Researcher: The target is the phenol hydroxylase P2 protein from Pseudomonadota: MTSKVYLALQDNDTSRYIIEAIEQDNPEATIQYLPAMIRVESQGELIIRAETVSEKLGQDWDIQELQLNMITLGGNVDEDDDTFTLKWN

The starting binder is a nanobody: QVQLVESGGALVQPGGSLRLSCAASGFTFSSDFMRWYRQAPGKEREWVATIASNGGKTAYEDSVKGRFTISRDDARNTVYLQMNSLKPEDTAVYYCAKFDLRVTGEDDDYSWGQGTQVTVSS

The two are predicted to dock like this:
Amino acid sequence: MTSKVYLALQDNDTSRYIIEAIEQDNPEATIQYLPAMIRVESQGELIIRAETVSEKLGQDWDIQELQLNMITLGGNVDEDDDTFTLKWN
Amino acid sequence: QVQLVESGGALVQPGGSLRLSCAASGFTFSSDFMRWYRQAPGKEREWVATIASNGGKTAYEDSVKGRFTISRDDARNTVYLQMNSLKPEDTAVYYCAKFDLRVTGEDDDYSWGQGTQVTVSS
């Protein structure tokens, strides 16, 4: 069994669209709405794709913009122009 | 070693304006997102604003949106918070902060300044 990774986002409008994209691209991820934050957990890997987030927002969204909404995370970060991936290696 | 030094905190009247500065060193400032947090007496530290690397995009906590503006000057390694229409509930110690993505999943990956006191009172 791989360890869970996690991501915590500020609870705001943009983050809710990011969550919709996460749910689409990570069907096994679990989402928890807490006071002032949204916590995402996934087994082994969590992938955030700029294209999917852009589709949900209805406008261009760069992968670097994730940090505008991020509180904290658990996992090793592998980021390129198109994706942000958390995993334990 | 990361250093963040806030300045510009003062006592101001309600409706007043104030500009905070945060001088940064010890890291590649132009590559990092910069954040402002604040802590009122007896309360937990709360997020106020974030500005992306290169200064393109910003985000704000709802209660300050439209009143506060975060900005940065990469040539001077400085981030600013322009605070307008100040209210008594804005009274707090204001902290400049950065989150280090290169640190794996640890609880407190933030670097903090020492803070600057803003007091909004008649």

Where do they meet?

Modeller: The structures here are computed, so every effect on binding is a prediction, not a measurement. Numbering runs sequentially along each chain, without an antibody scheme. Binder F33, R35, T50 and K57 meet the target's helix at Q64, E65, Q67 and L68. The binder's CDR3 loop reaches target Q67 and M70 through L73, while framework W47 rests on target Q10.

Researcher: What does the first round, F99→L in the binder's CDR3, do?

Modeller: It is predicted to weaken binding. F99 lies against target M70, T72 and L73, and with leucine there is no reliable pose. The smaller side chain may cover too little of that patch in this arrangement. The starting design remains the baseline, which changes only when a substitution improves on it.

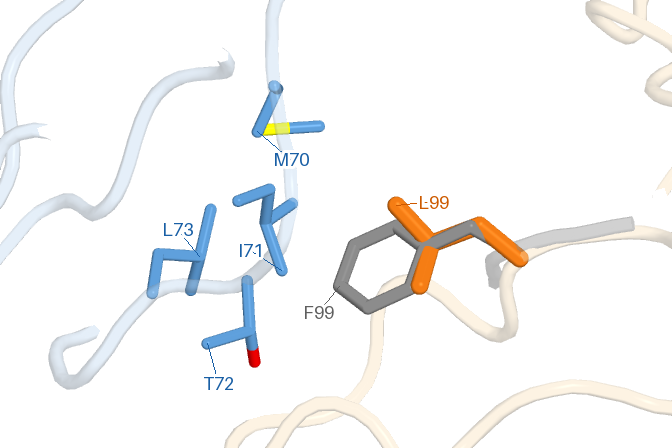
F99→L overlaid on the earlier pose near target M70, T72 and L73, with the old side chain gray, the new one orange and target residues blue. Throughout, dashed lines are the polar contacts of just the one model drawn; the text follows the consensus of the predictions, so the two can differ.

Researcher: And G105→S, in the same loop?

Modeller: The predicted effect is negative. Glycine only grazes the target around L73, G75 and W88, and the serine variant cannot be placed confidently. The loop may need glycine's flexibility.

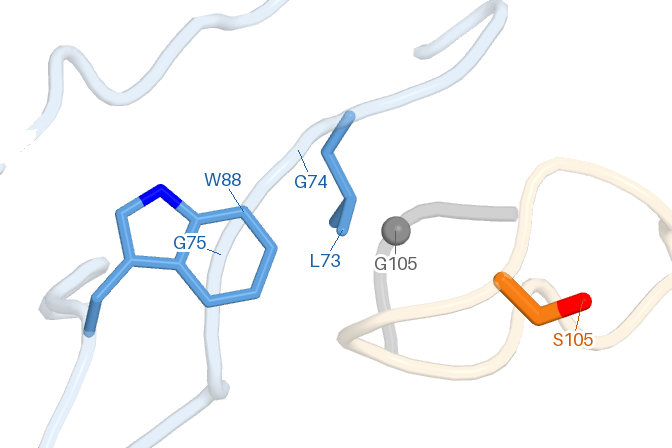
G105→S overlaid on the earlier pose near target L73, G74, G75 and W88.

Researcher: What about T50→V in CDR2?

Modeller: This is predicted to strengthen binding. Both side chains touch target L68, but valine replaces a hydroxyl with a methyl, probably a better match for leucine. The pose shifts: binder D109 gains hydrogen bonds to target N76 and the V77 backbone, while binder L101 leaves target M70. V50 joins the baseline.

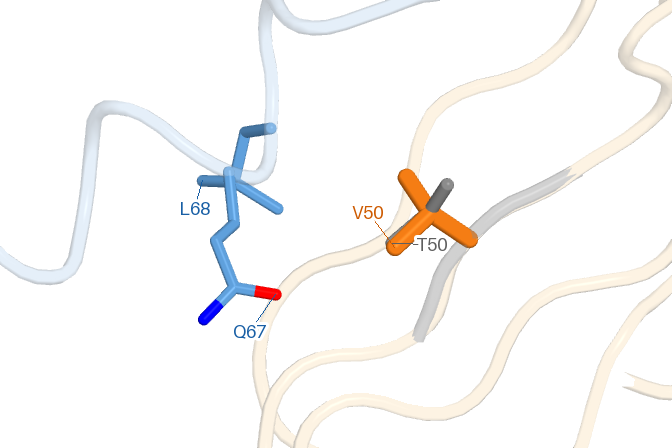
T50→V near target Q67 and L68, with the old binder overlaid on the new pose.

Researcher: How does K57→A, also in CDR2, fare?

Modeller: The predicted effect is strongly negative. Lysine forms a salt bridge with target E65 and leans on L68. Alanine has neither the charge nor the reach, which may explain why no dependable pose emerges.

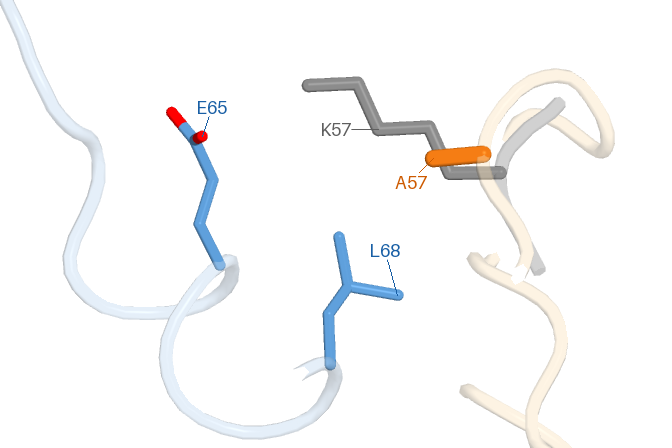
K57→A beside target E65 and L68.

Researcher: What happens with F99→Y in CDR3?

Modeller: It is predicted to weaken binding greatly. The baseline's phenylalanine contacts target Q67, M70 and L73, whereas the variant's placement is uncertain. Burying an extra hydroxyl in this largely nonpolar patch could be costly.

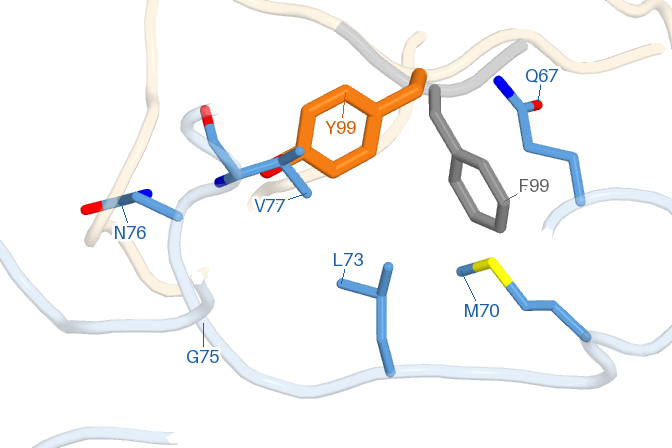
F99→Y overlaid on the earlier pose near target Q67, M70, L73 and V77.

Researcher: And D107→M, further along CDR3?

Modeller: The predicted effect is sharply negative. D107 makes a backbone hydrogen bond to target N76, and the methionine variant has no convincing pose. A backbone contact does not explain the side-chain preference, though aspartate might help shape the loop.

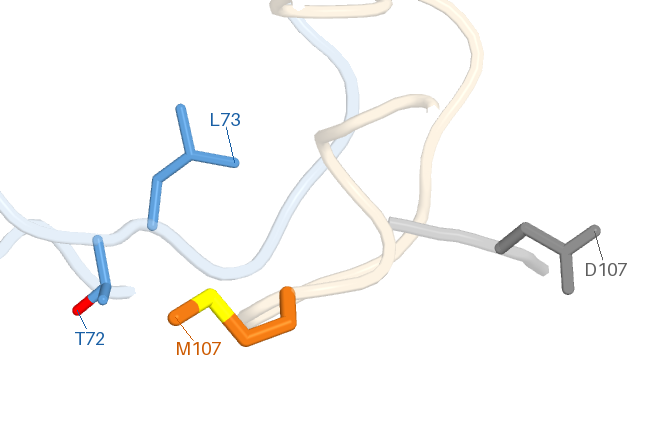
D107→M overlaid on the earlier pose near target T72 and L73.

Researcher: What does F99→L do now that the binder carries V50?

Modeller: Here it is predicted to strengthen binding. Leucine keeps the contact with target Q67 and trades M70 and L73 for V77. Binder R35 gains contact with target M70, binder R102 forms a salt bridge with target D78, and binder V103 makes a backbone hydrogen bond to target N76. Only V50 distinguishes this from the first round, so the shifted pose probably lets leucine fit. L99 is carried forward.

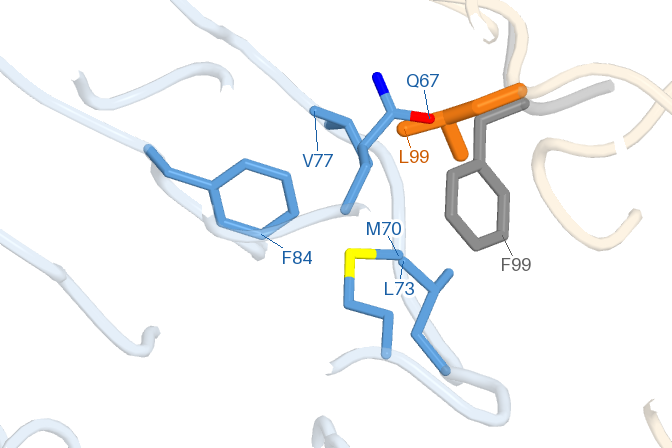
F99→L among target Q67, M70, L73, V77 and F84.

Researcher: What about L99→P at that position?

Modeller: The predicted effect is large and negative. Leucine sits against target Q67 and V77, while proline leaves the pose unresolved. Proline restricts the backbone and removes its amide hydrogen, possibly distorting the base of CDR3.

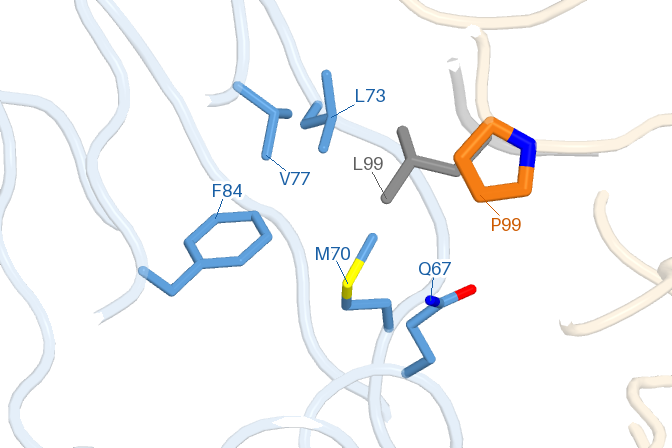
L99→P overlaid on the earlier pose near target Q67, M70 and V77.

Researcher: How does T104→N in CDR3 compare?

Modeller: The predicted effect is about neutral. Threonine rests against target N89, and asparagine hydrogen-bonds to it instead, apparently an even exchange. The baseline keeps T104.

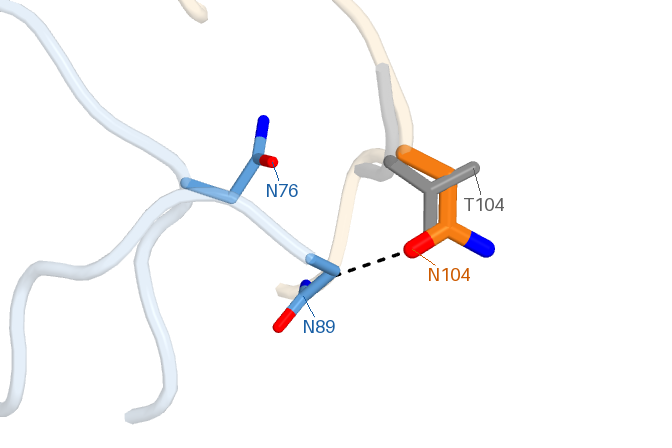
T104→N near target N76 and N89.

Researcher: And its neighbour in the binder, V103→T?

Modeller: That is predicted to strengthen binding greatly. Valine's backbone bonds to target N76. Threonine instead pairs backbone to backbone with target V77, and its hydroxyl also bonds to that residue's main chain. Binder L101 and G105 gain backbone pairings with target E79 and N89, respectively. In exchange, target V77 loses its packing with binder L101 and its backbone bond with binder R102, and binder T104 comes off target N89.

Threonine keeps valine's branched shape, which suits extended strands, and its hydroxyl plausibly sets a better alignment along the target's strand. T103 enters the baseline.

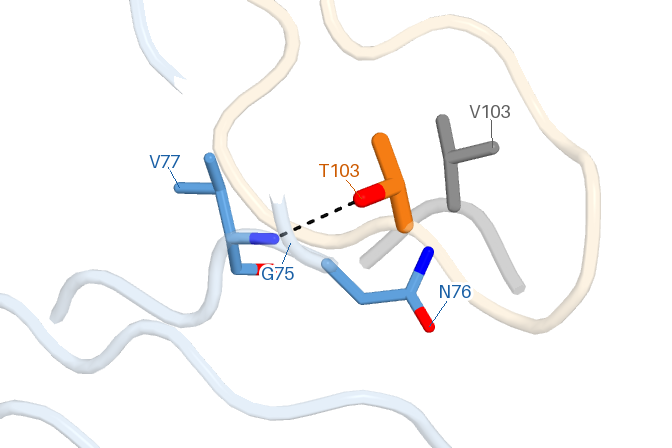
V103→T beside target G75, N76 and V77.

Researcher: What does K57→M do in CDR2?

Modeller: It is predicted to weaken binding. Methionine still touches target L68 but cannot form the salt bridge with E65. Taken with alanine's larger loss, this suggests that both length and charge matter.

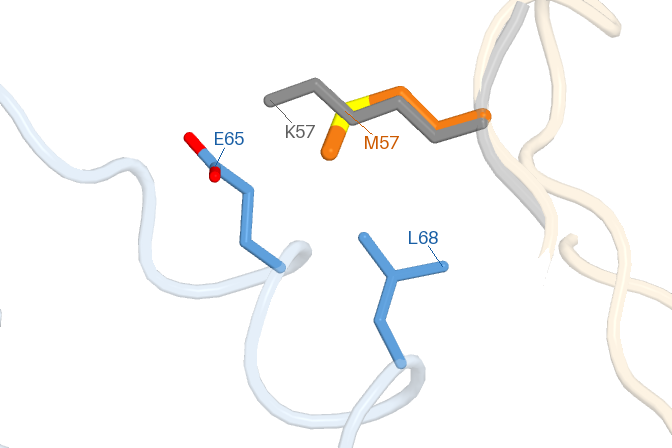
K57→M beside target E65 and L68.

Researcher: What about Y110→F in CDR3?

Modeller: The predicted effect is positive. Tyrosine only skims target M70 through L73 in this baseline, whereas phenylalanine settles against T72 and L73. Binder L99 also gains contact with target F84. Removing the hydroxyl probably lets the ring sit more snugly, and F110 is kept.

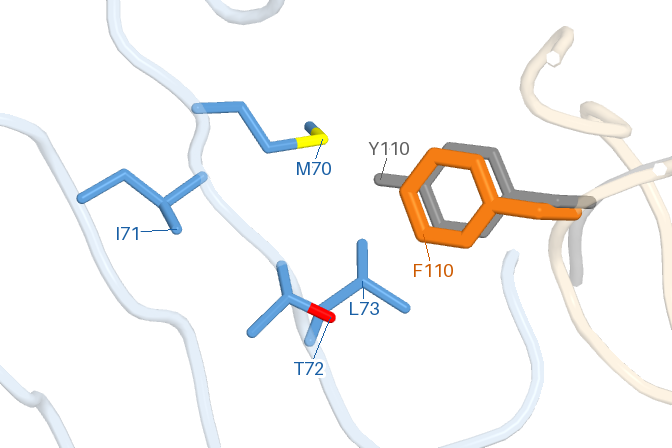
Y110→F along target M70, I71, T72 and L73.

Researcher: How does the binder respond to T103→S?

Modeller: The substitution is predicted to weaken binding. Serine keeps the side-chain hydrogen bond to target V77 but loses the backbone pairing. Binder L101 also loses its pairing with target E79, and target L73 contacts binder L99 in place of F110. Threonine's branching seems to matter alongside its hydroxyl.

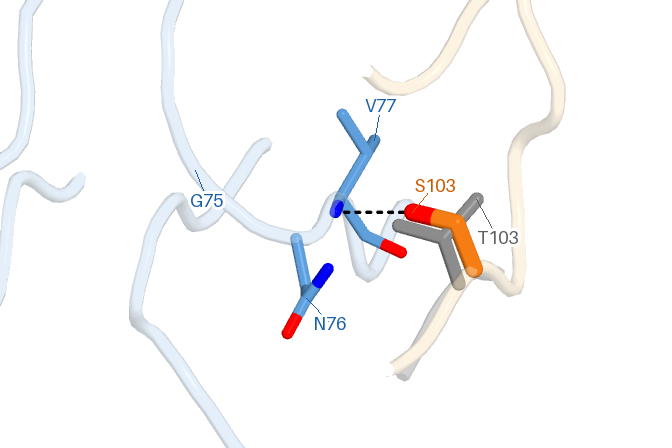
T103→S beside target G75, N76 and V77.

Researcher: And G105→I in CDR3?

Modeller: Its predicted effect is negative. Isoleucine preserves glycine's backbone hydrogen bond to target N76, but other contacts move. Binder D109 switches its bond from the backbone of target V77 to that of G75, while binder D62 and L101 lose their bonds to target Q10 and E79, respectively. As with serine, a side chain here may disturb the loop's shape.

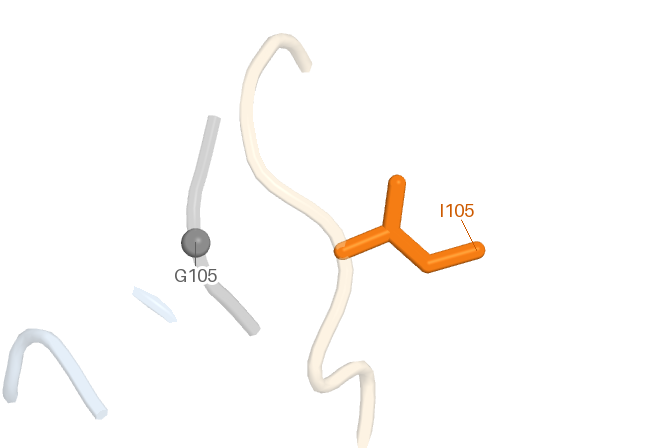
G105→I with the old binder overlaid on the new pose and no target residue close enough to draw.

Researcher: What comes of L99→H in the binder?

Modeller: It is predicted to weaken binding substantially. Leucine nestles against target Q67, M70 and F84, whereas histidine rests on V77. Binder T103 and G105 lose hydrogen bonds to the target's strand, and binder D109 loses its packing against target V77. A polar ring appears ill suited to this greasy patch.

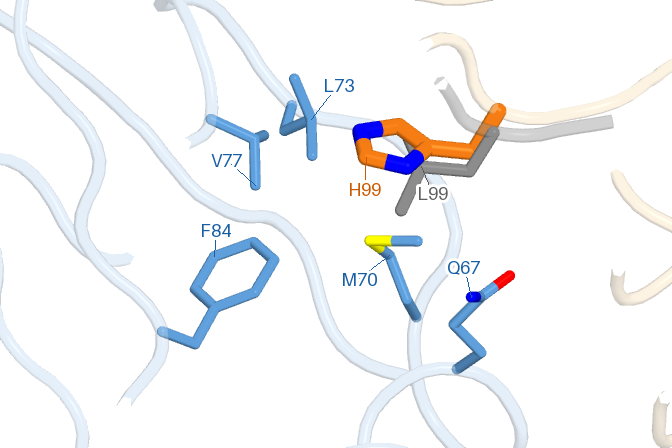
L99→H among target Q67, M70, V77 and F84.

Researcher: And the adjacent D100→Y?

Modeller: The predicted effect is strongly negative. Aspartate hardly reaches target V77, and tyrosine makes no lasting target contact, so direct contacts do not explain it. However, binder T103 and G105 lose their hydrogen bonds to target V77 and N76, suggesting that aspartate supports the loop's conformation.

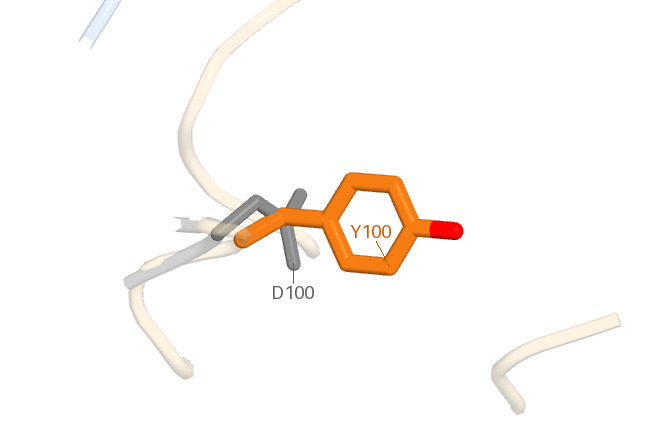
D100→Y, with no target residue close enough to draw.

Researcher: What about R35→Y in CDR1?

Modeller: This is predicted to weaken binding greatly. Arginine hydrogen-bonds to the backbones of target Q67 and M70 and lies against M70. Tyrosine touches target P35 instead. Binder Y60 and D62 lose their bonds to target Q10, and binder F110 leaves target L73. A rigid ring probably cannot replace arginine's flexible reach to backbone carbonyls.

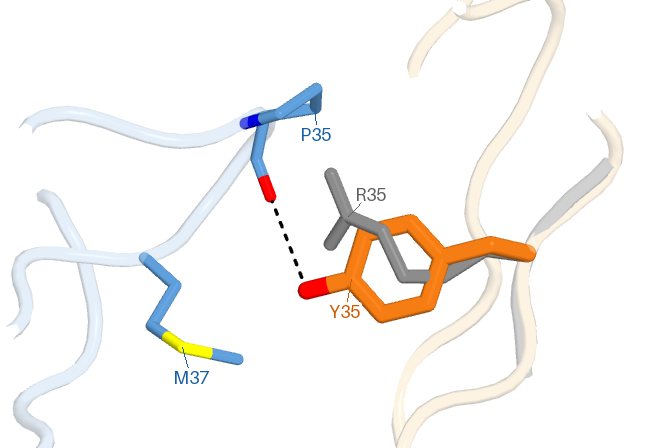
R35→Y near target P35 and M37, with the old binder overlaid on the new pose.

Researcher: Which design ranks best overall?

Modeller: The one carrying T50→V, F99→L, V103→T and Y110→F, which has a confidently modelled interface and is predicted to bind far better than the start: QVQLVESGGALVQPGGSLRLSCAASGFTFSSDFMRWYRQAPGKEREWVAVIASNGGKTAYEDSVKGRFTISRDDARNTVYLQMNSLKPEDTAVYYCAKLDLRTTGEDDDFSWGQGTQVTVSS

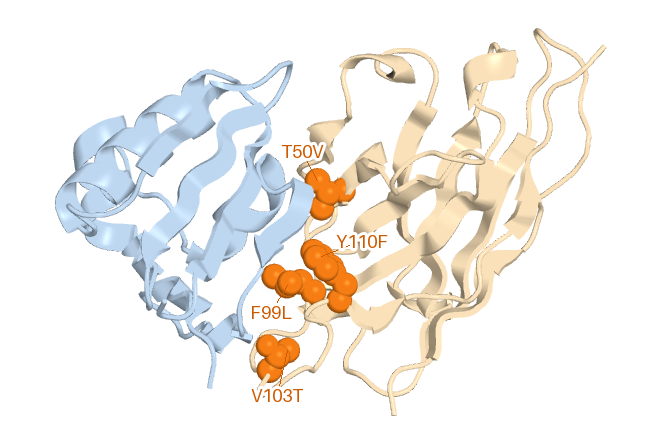
The whole final complex, with the target pale blue, the binder pale orange and the side chains that differ from the start as orange spheres.

Researcher: What does this target want from a binder?

Modeller: At the target's helix, the predictions favor nonpolar binder V50 against target L68, long, positive binder K57 beside target E65, and binder R35 bonding to the backbones of target Q67 and M70. Binder F33 also covers the helix, while framework Y37, W47, Y60 and D62 engage target I71 or Q10, though no substitution tests these.

In CDR3, they favor hydrophobic L99 against target Q67, M70 and F84, provided binder V50 is present, and the plain ring of binder F110 against target T72 and L73. The target's strand from N76 to E79 is held by binder L101, T103, G105 and D109, with a branched, hydroxyl-bearing side chain preferred at 103. The predictions argue against polar rings or proline at binder position 99, shortening or neutralizing K57, and replacing R35. They also favor keeping D100, G105 and D107, which may serve mainly to hold the loop in shape.